User: The target is gamma-glutamylcyclotransferase from Turicibacter: MLTHQENELPIFVYGTLMLGERNYIDILHENLEHHEAASVKGELYYYRKEDYPALADGIHTVKGQLFYVKNLDKVLPPLDVIEGYIAPNHPENMYDRKILDVKTASGEIKKAYAYVINPRLIELEPNEFSLMETRCWKTFKG

The starting design is a 64-residue minibinder: MSRFERILSRLERFPDYTYEPYEFRFDGRKIYVIIVYDPDGDRFAIIFDENRSDYRVEFYPPQQ

A model of the two together, with the target as the first chain:
Amino acid sequence: MLTHQENELPIFVYGTLMLGERNYIDILHENLEHHEAASVKGELYYYRKEDYPALADGIHTVKGQLFYVKNLDKVLPPLDVIEGYIAPNHPENMYDRKILDVKTASGEIKKAYAYVINPRLIELEPNEFSLMETRCWKTFKG
Amino acid sequence: MSRFERILSRLERFPDYTYEPYEFRFDGRKIYVIIVYDPDGDRFAIIFDENRSDYRVEFYPPQQ
């Protein structure tokens, strides 16, 4: 696969934006052309005050979905607002939008955007985060 | 703090964006509209019902 521009990358989703989960954002989900099961190296926390998962850096396997999205230049700005991504490496980012290596079910590695929790939030509010040992939002939900 | 207040708090940290928040009550439901103006002159609205998880996004002016 050739990556022409960063605005053509898929988005890795691992929480409430996944298909079948509670959050629907029309600009994202109505521009979805294709999706597939995927995973990344990381860690997954439950963020209590938001009632959703937070992806963090780590060495474990976190399960999610790759979203192949048209019109990414229209999709990302509203997502960035909703996720609290201000700018690259901004200290007040709630989430950082990073490009990660994502593994598909076939074993192929693809570059994708993902929103990764700013570790400062975990450091400032450690009682708001609990480790999700399954690293999978779908099996965690009560 | 409500989801509306949390989103506004996030927007306050965007130095080059401005926004106009609106709250409407319609048929017993609260509908929030946040019009966001990016620094390039484009604008979009984030629209949601307080009691639902869905978001709608509309761009202004509409694409041709």
């Amino acid at each position: 696969m050739l990556t022409h521009q960063e605005n053509e990358l898929p988005i890795f989703v691992y929480g409430t934006l996944m298909l079948g989960e509670r959050n629907y954002i029309d600009i994202l989900h109505e521009n979805l052309e294709h999706h597939e099961a995927a995973s990344v190296k990381g860690e997954l926390y439950y963020y209590r005050k938001e009632d959703y998962p937070a992806l963090a850096d780590g060495i474990h396997t976190v399960k999610g979905q790759l979203f192949y999205v048209k019109n990414l230049d229209k999709v990302l700005p509203p997502l960035d607002v909703i996720e609290g991504y201000i700018a690259p490496n901004h200290p007040e980012n709630m989430y950082d939008r990073k490009i990660l290596d994502v593994k598909t079910a076939s074993g192929e590695i693809k570059k994708a955007y993902a929103y990764v929790i700013n570790p400062r939030l975990i450091e400032l509010e450690p009682n708001e985060f609990s480790l999700m040992e399954t690293r999978c939002w779908k099996t965690f939900k009560g | 703090m409500s989801r509306f207040e949390r989103i506004l708090s996030r927007l306050e940290r965007f130095p080059d964006y401005t926004y106009e928040p609106y709250e409407f009550r319609f048929d017993g439901r609260k509908i929030y509209v946040i019009i966001v103006y990016d620094p390039d002159g484009d604008r979009f609205a984030i629209i949601f019902d307080e009691n639902r998880s869905d978001y709608r996004v509309e761009f202004y002016p509409p694409q041709q």

Where do they meet?

Advisor: The binder's first helix and the following loop lie against target E50, E92 and the stretch from V81 to I86. Its third strand covers target P77, P78 and V81, while its fourth pairs with the backbone of target Y24 and D26. All structures and outcomes here are computed predictions, not assay results.

User: Does the first step, L11T with V57E, impair binding?

Advisor: No, predicted binding stays about level, and the start remains the baseline. Binder L11 loses its contact with target V81. Binder V57 hydrogen-bonds through its backbone to target D26 and rests on I27 and P78, whereas glutamate finds no lasting partner. The binder also adopts a different pose, so this need not mean the original contacts are dispensable.

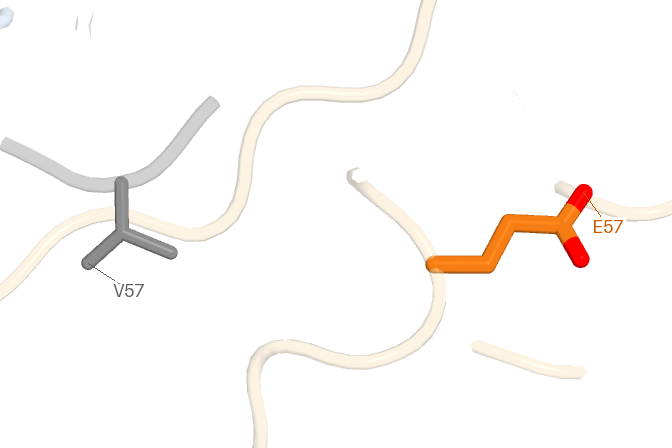
V57E, with the old binder laid onto the new pose, the old side chain gray and the new orange; target residues, blue elsewhere, are too distant to draw. In every panel, a dashed line is a polar contact in that particular model; the text goes by what most predictions agree on, which may be fewer bonds.

User: If we make F14W, do we lose affinity?

Advisor: No, we gain predicted affinity, and this becomes the baseline. In the binder's loop, phenylalanine touches target V81, Y85 and I86. The larger tryptophan also reaches D80 and G84, which may help. Contacts shift elsewhere too: binder R3 gains a salt bridge and a hydrogen bond with target E50, while binder L11 leaves target V81.

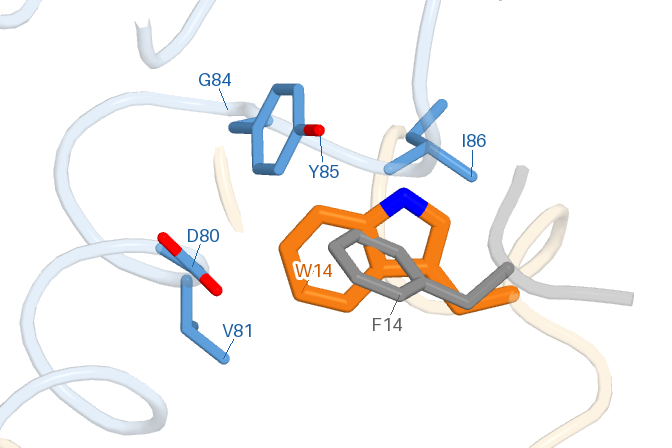
F14W beside target D80, V81, G84, Y85 and I86.

User: Does R3P show enhanced affinity over that baseline?

Advisor: No, predicted affinity is greatly diminished. Binder R3, in the first helix, bonds with target E50 and leans on Y52, and proline keeps neither contact. Lacking both a positive charge and a backbone NH, it probably removes an anchor and may disturb the start of the helix.

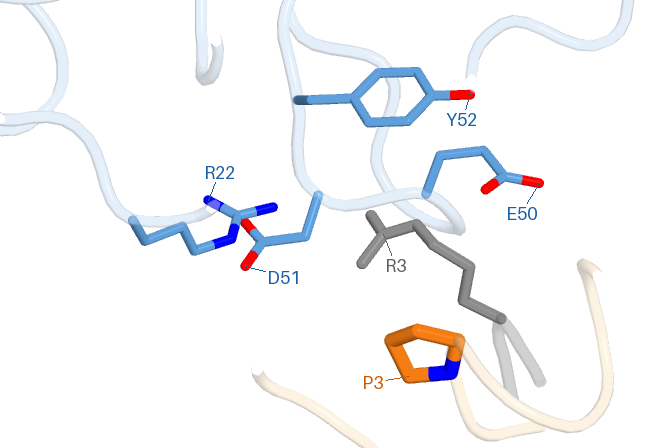
R3P with target R22, E50, D51 and Y52.

User: Is the variant with R13N and F59Q a stronger binder?

Advisor: No, it is predicted to be much weaker. Binder N13, in the helix, still touches target E92 but cannot form arginine's salt bridge. On the fourth strand, binder Q59 retains the backbone hydrogen bond to target D26 but loses the ring's contacts with I27 and K74. Either change could be responsible.

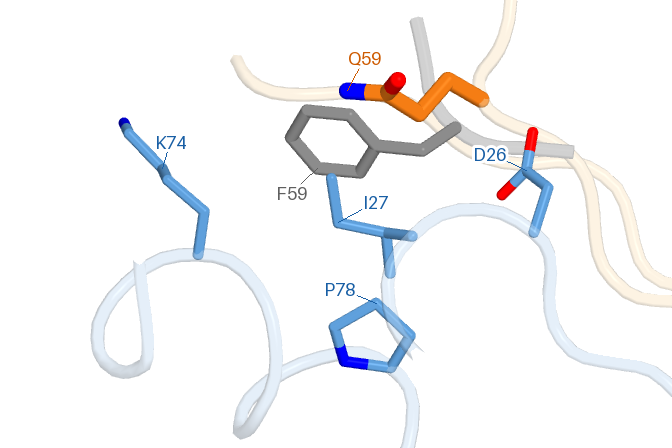
F59Q near target D26, I27, K74 and P78.

User: Does F44E with R56V impair binding?

Advisor: Yes, modelled binding is severely impaired. Binder F44 covers target P77, P78 and V81, and binder R56 lies against target Y24. Neither replacement holds a contact, and the pose changes. A carboxylate seems poorly suited to that nonpolar patch, though this step does not isolate its effect.

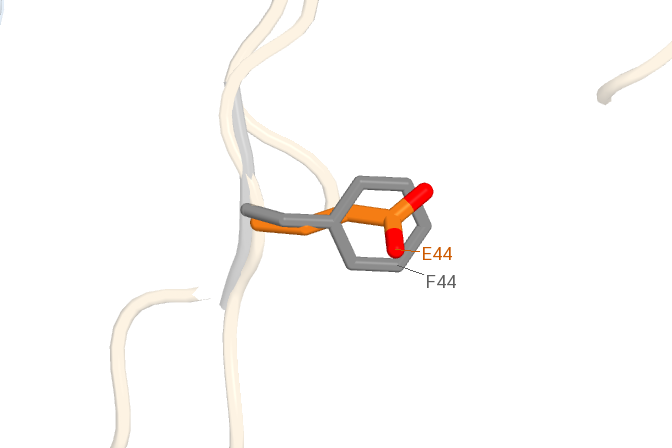
F44E, with the old binder laid onto the new pose and no target residue near enough to draw.

User: If we make F59R, do we lose affinity?

Advisor: Yes, predicted affinity falls. Arginine preserves the contacts with target D26 and I27 and adds a salt bridge to E30, but leaves K74. Farther away, binder R3 loses its bonds to target E50. The new charge pair apparently does not make up for these losses.

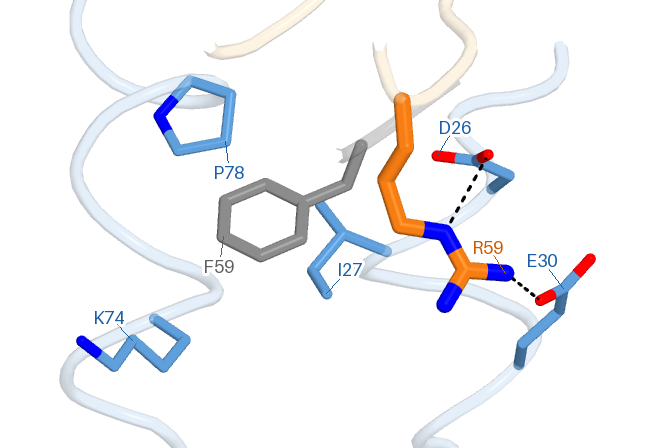
F59R among target D26, I27, E30, K74 and P78.

User: Does Y55K show enhanced affinity over the baseline?

Advisor: No, computed affinity is sharply diminished. Binder Y55, on the fourth strand, nestles against target N23, I25 and I82, with a backbone hydrogen bond to N23. The lysine variant cannot be placed reliably, so its contacts are unknown. A flexible, charged chain is probably a poor substitute for a ring beside those isoleucines.

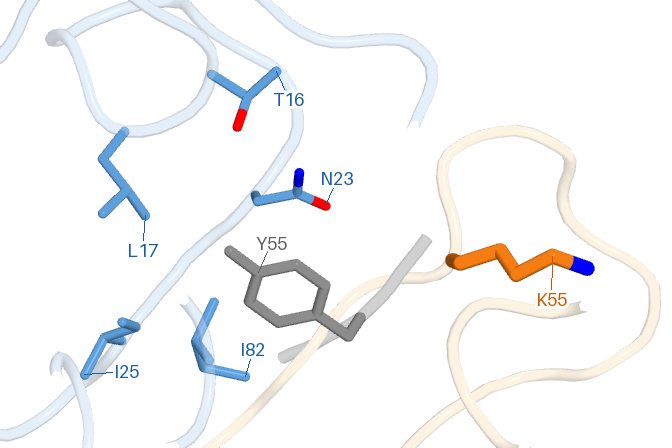
Y55K laid onto the earlier design's pose, with target T16, L17, N23, I25 and I82.

User: Is the I46N variant a stronger binder?

Advisor: No, it is expected to be weaker. Binder I46, on the third strand, meets target I82. Asparagine only grazes target V81, and the binder sits differently. A polar amide may be costly here because these nonpolar side chains offer it no hydrogen bonds.

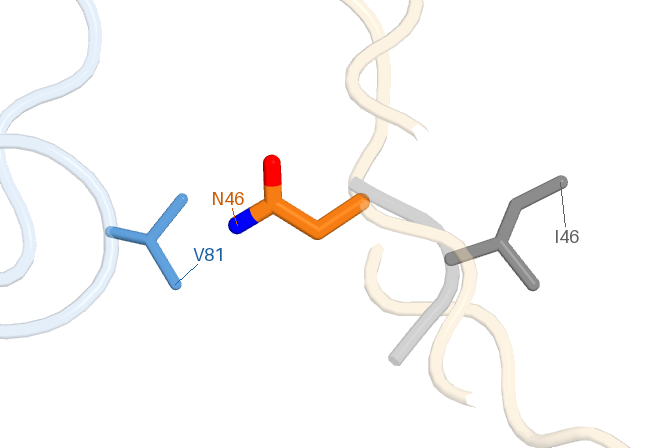
I46N near target V81, with the old binder laid onto the new pose.

User: Does Y55R impair binding?

Advisor: Yes, predicted binding is badly impaired. As with lysine, no trustworthy pose emerges. Arginine has a flat end group, but it is charged and apparently cannot replace tyrosine against target N23, I25 and I82.

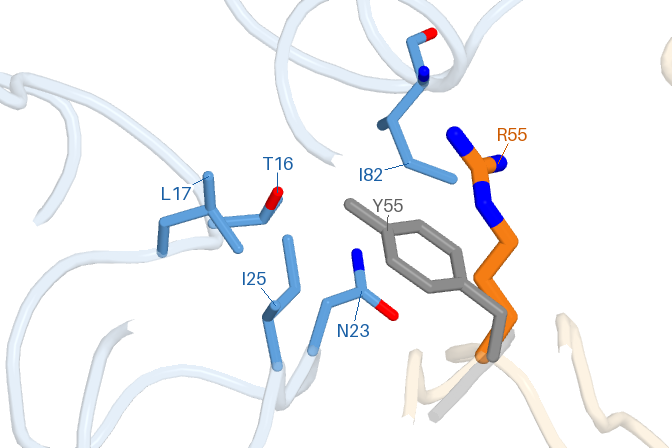
Y55R laid onto the earlier design's pose, with target T16, L17, N23, I25 and I82.

User: If we make W14M, do we lose affinity?

Advisor: No, predicted affinity rises, and M14 enters the baseline. Methionine keeps target V81 and I86 but gives up D80, G84 and Y85. Meanwhile binder L11 returns to target V81, and binder Y17 and D38 reach target P77. A flexible nonpolar side chain may let its neighbours settle better, but its own contacts do not explain the gain.

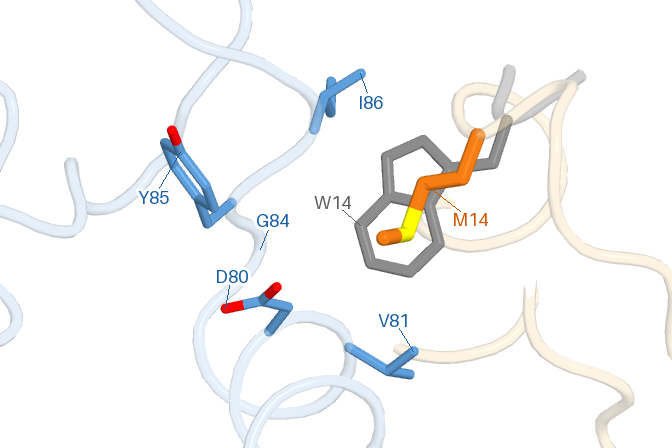
W14M beside target D80, V81, G84, Y85 and I86.

User: Does R10F with I46V show enhanced affinity over this baseline?

Advisor: Yes, modelled affinity is enhanced, and both changes carry forward. In the helix, binder R10 forms a salt bridge with target E50 and a hydrogen bond to the I82 backbone. Phenylalanine instead spreads across target V81, G84, Y85 and I86. Binder V46 rests on target I82, which isoleucine only brushes in the previous baseline, and binder R3 now bonds to the I82 backbone. Better nonpolar packing is a plausible cause, but neither change can be credited alone.

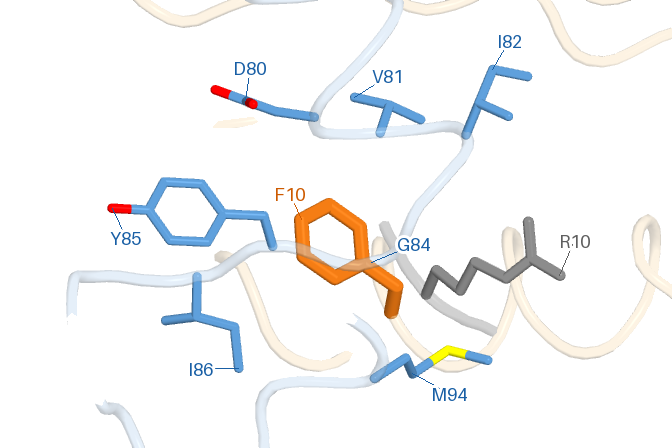
R10F with target V81, I82, G84, Y85, I86 and M94.

User: Is the S53R variant a stronger binder?

Advisor: No, it is predicted to bind about as well, so the baseline stands. Binder S53, in a loop, hydrogen-bonds to target E50. Arginine still touches E50 but loses that bond and approaches the positive target R22. Attraction and repulsion may roughly cancel.

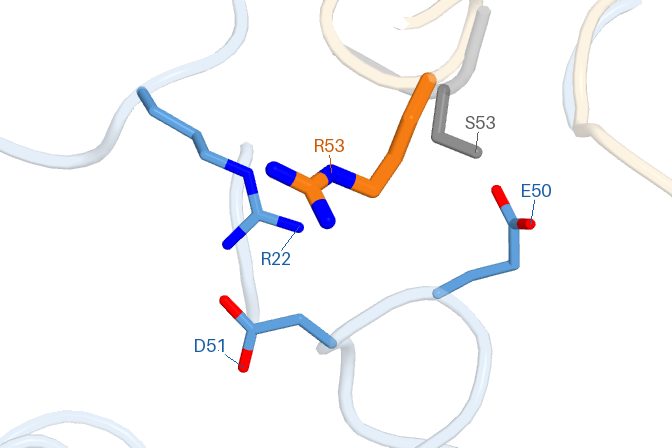
S53R near target R22, E50 and D51.

User: Does R3P with F59Y impair binding?

Advisor: Yes, computed binding is impaired. Proline touches target E50 but loses arginine's hold on Y52 and I82, although binder R6 takes over the hydrogen bond to the target's I82 backbone. Binder Y59 keeps target D26, I27 and K74 but loses P78. The earlier R3P result makes proline a suspect, without clearing tyrosine.

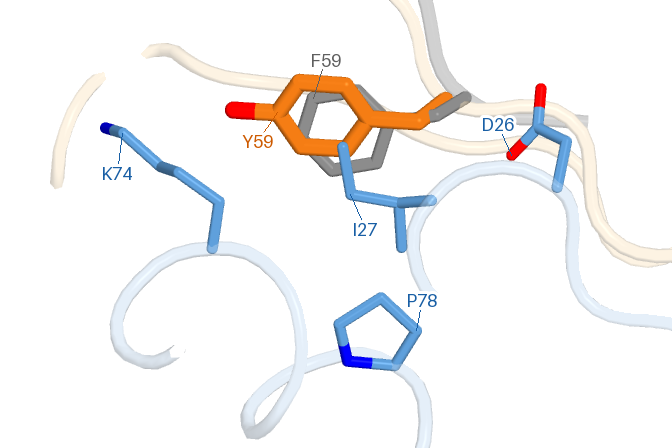
F59Y beside target D26, I27, K74 and P78.

User: If we make R3P and S53R together, do we lose affinity?

Advisor: Yes, predicted affinity falls. Binder P3 again trades target Y52 and I82 for E50, while binder R53 leaves target E50 and sits near the like-charged R22. Binder F10 also slips off target V81 and Y85. Since S53R alone makes little difference, proline is the likelier cause.

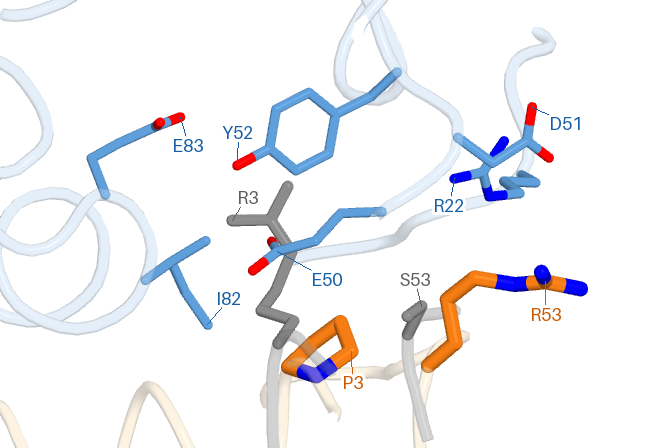
R3P and S53R with target R22, E50, D51, Y52, I82 and E83.

User: Does S53D show enhanced affinity over the baseline?

Advisor: No, expected affinity is greatly diminished. Aspartate touches target R22, but gives up serine's hydrogen bond to target E50 and brings a negative charge close to D51. Binder R3 also loses target Y52 and its bond to I82. Repulsion from this acidic stretch may unsettle the surrounding interface.

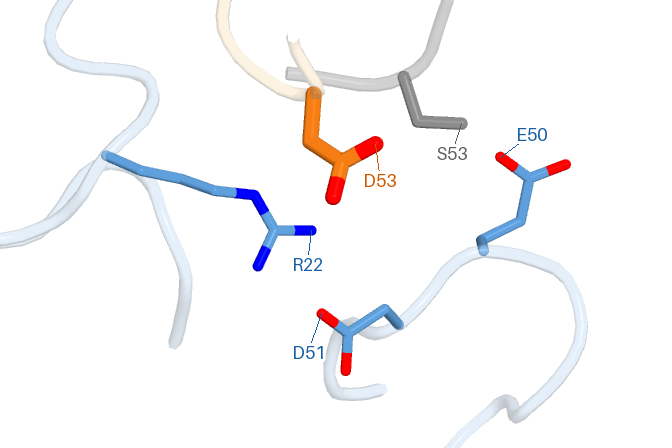
S53D near target R22, E50 and D51.

User: Is the D40N variant a stronger binder?

Advisor: No, its predicted binding is about the same, and the baseline is kept. Binder D40, in a loop, has no persistent partner, whereas asparagine hydrogen-bonds to the backbone of target D73. Such a bond at the interface's edge may simply replace one to water.

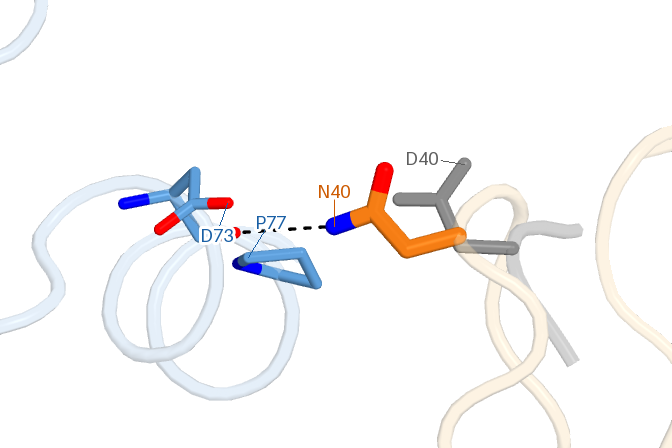
D40N with target D73 and P77.

User: Which design is best overall?

Advisor: The one carrying R10F, F14M and I46V, which has a confidently modelled interface and is predicted to bind far better than the start: MSRFERILSFLERMPDYTYEPYEFRFDGRKIYVIIVYDPDGDRFAVIFDENRSDYRVEFYPPQQ

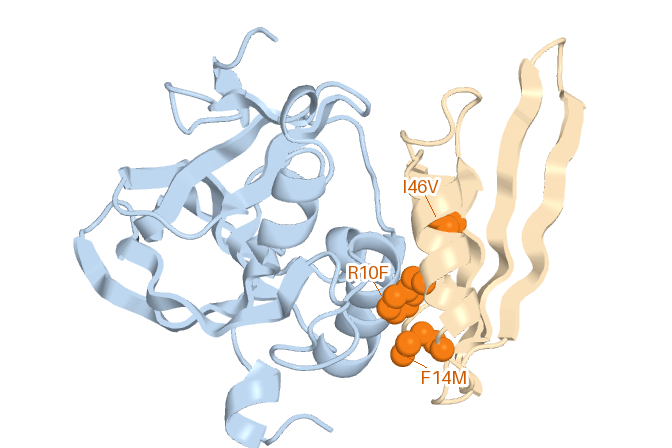
The whole final complex, with the target pale blue, the binder pale orange and side chains that differ from the start as orange spheres.

User: What does this target want from a binder?

Advisor: The predictions favor nonpolar cover over target P78, V81, I82 and G84 to I86. The binder supplies it through phenylalanines at 10 and 44 and valine at 46. At binder position 14, methionine does better than tryptophan, which does better than phenylalanine.

They also favor a strand paired with the backbone of target Y24 and D26, with binder Y55 against target L17, I25 and I82, and binder F59 against target I27, K74 and P78.

Around that core, the favored design has polar partners: binder R3 reaches the target's I82 backbone, and the small, neutral binder S53 bonds to target E50. Binder R6, R13, D42 and D54 pair with target E125, E92, K74 and R22 respectively, though none of those salt bridges is tested alone.

On the binder, the predictions argue against positive charge at 55 or 59, asparagine at 46, aspartate at 53, proline at 3 and, less certainly, glutamate at 44. An added salt bridge or hydrogen bond at the rim is not enough by itself to raise predicted affinity.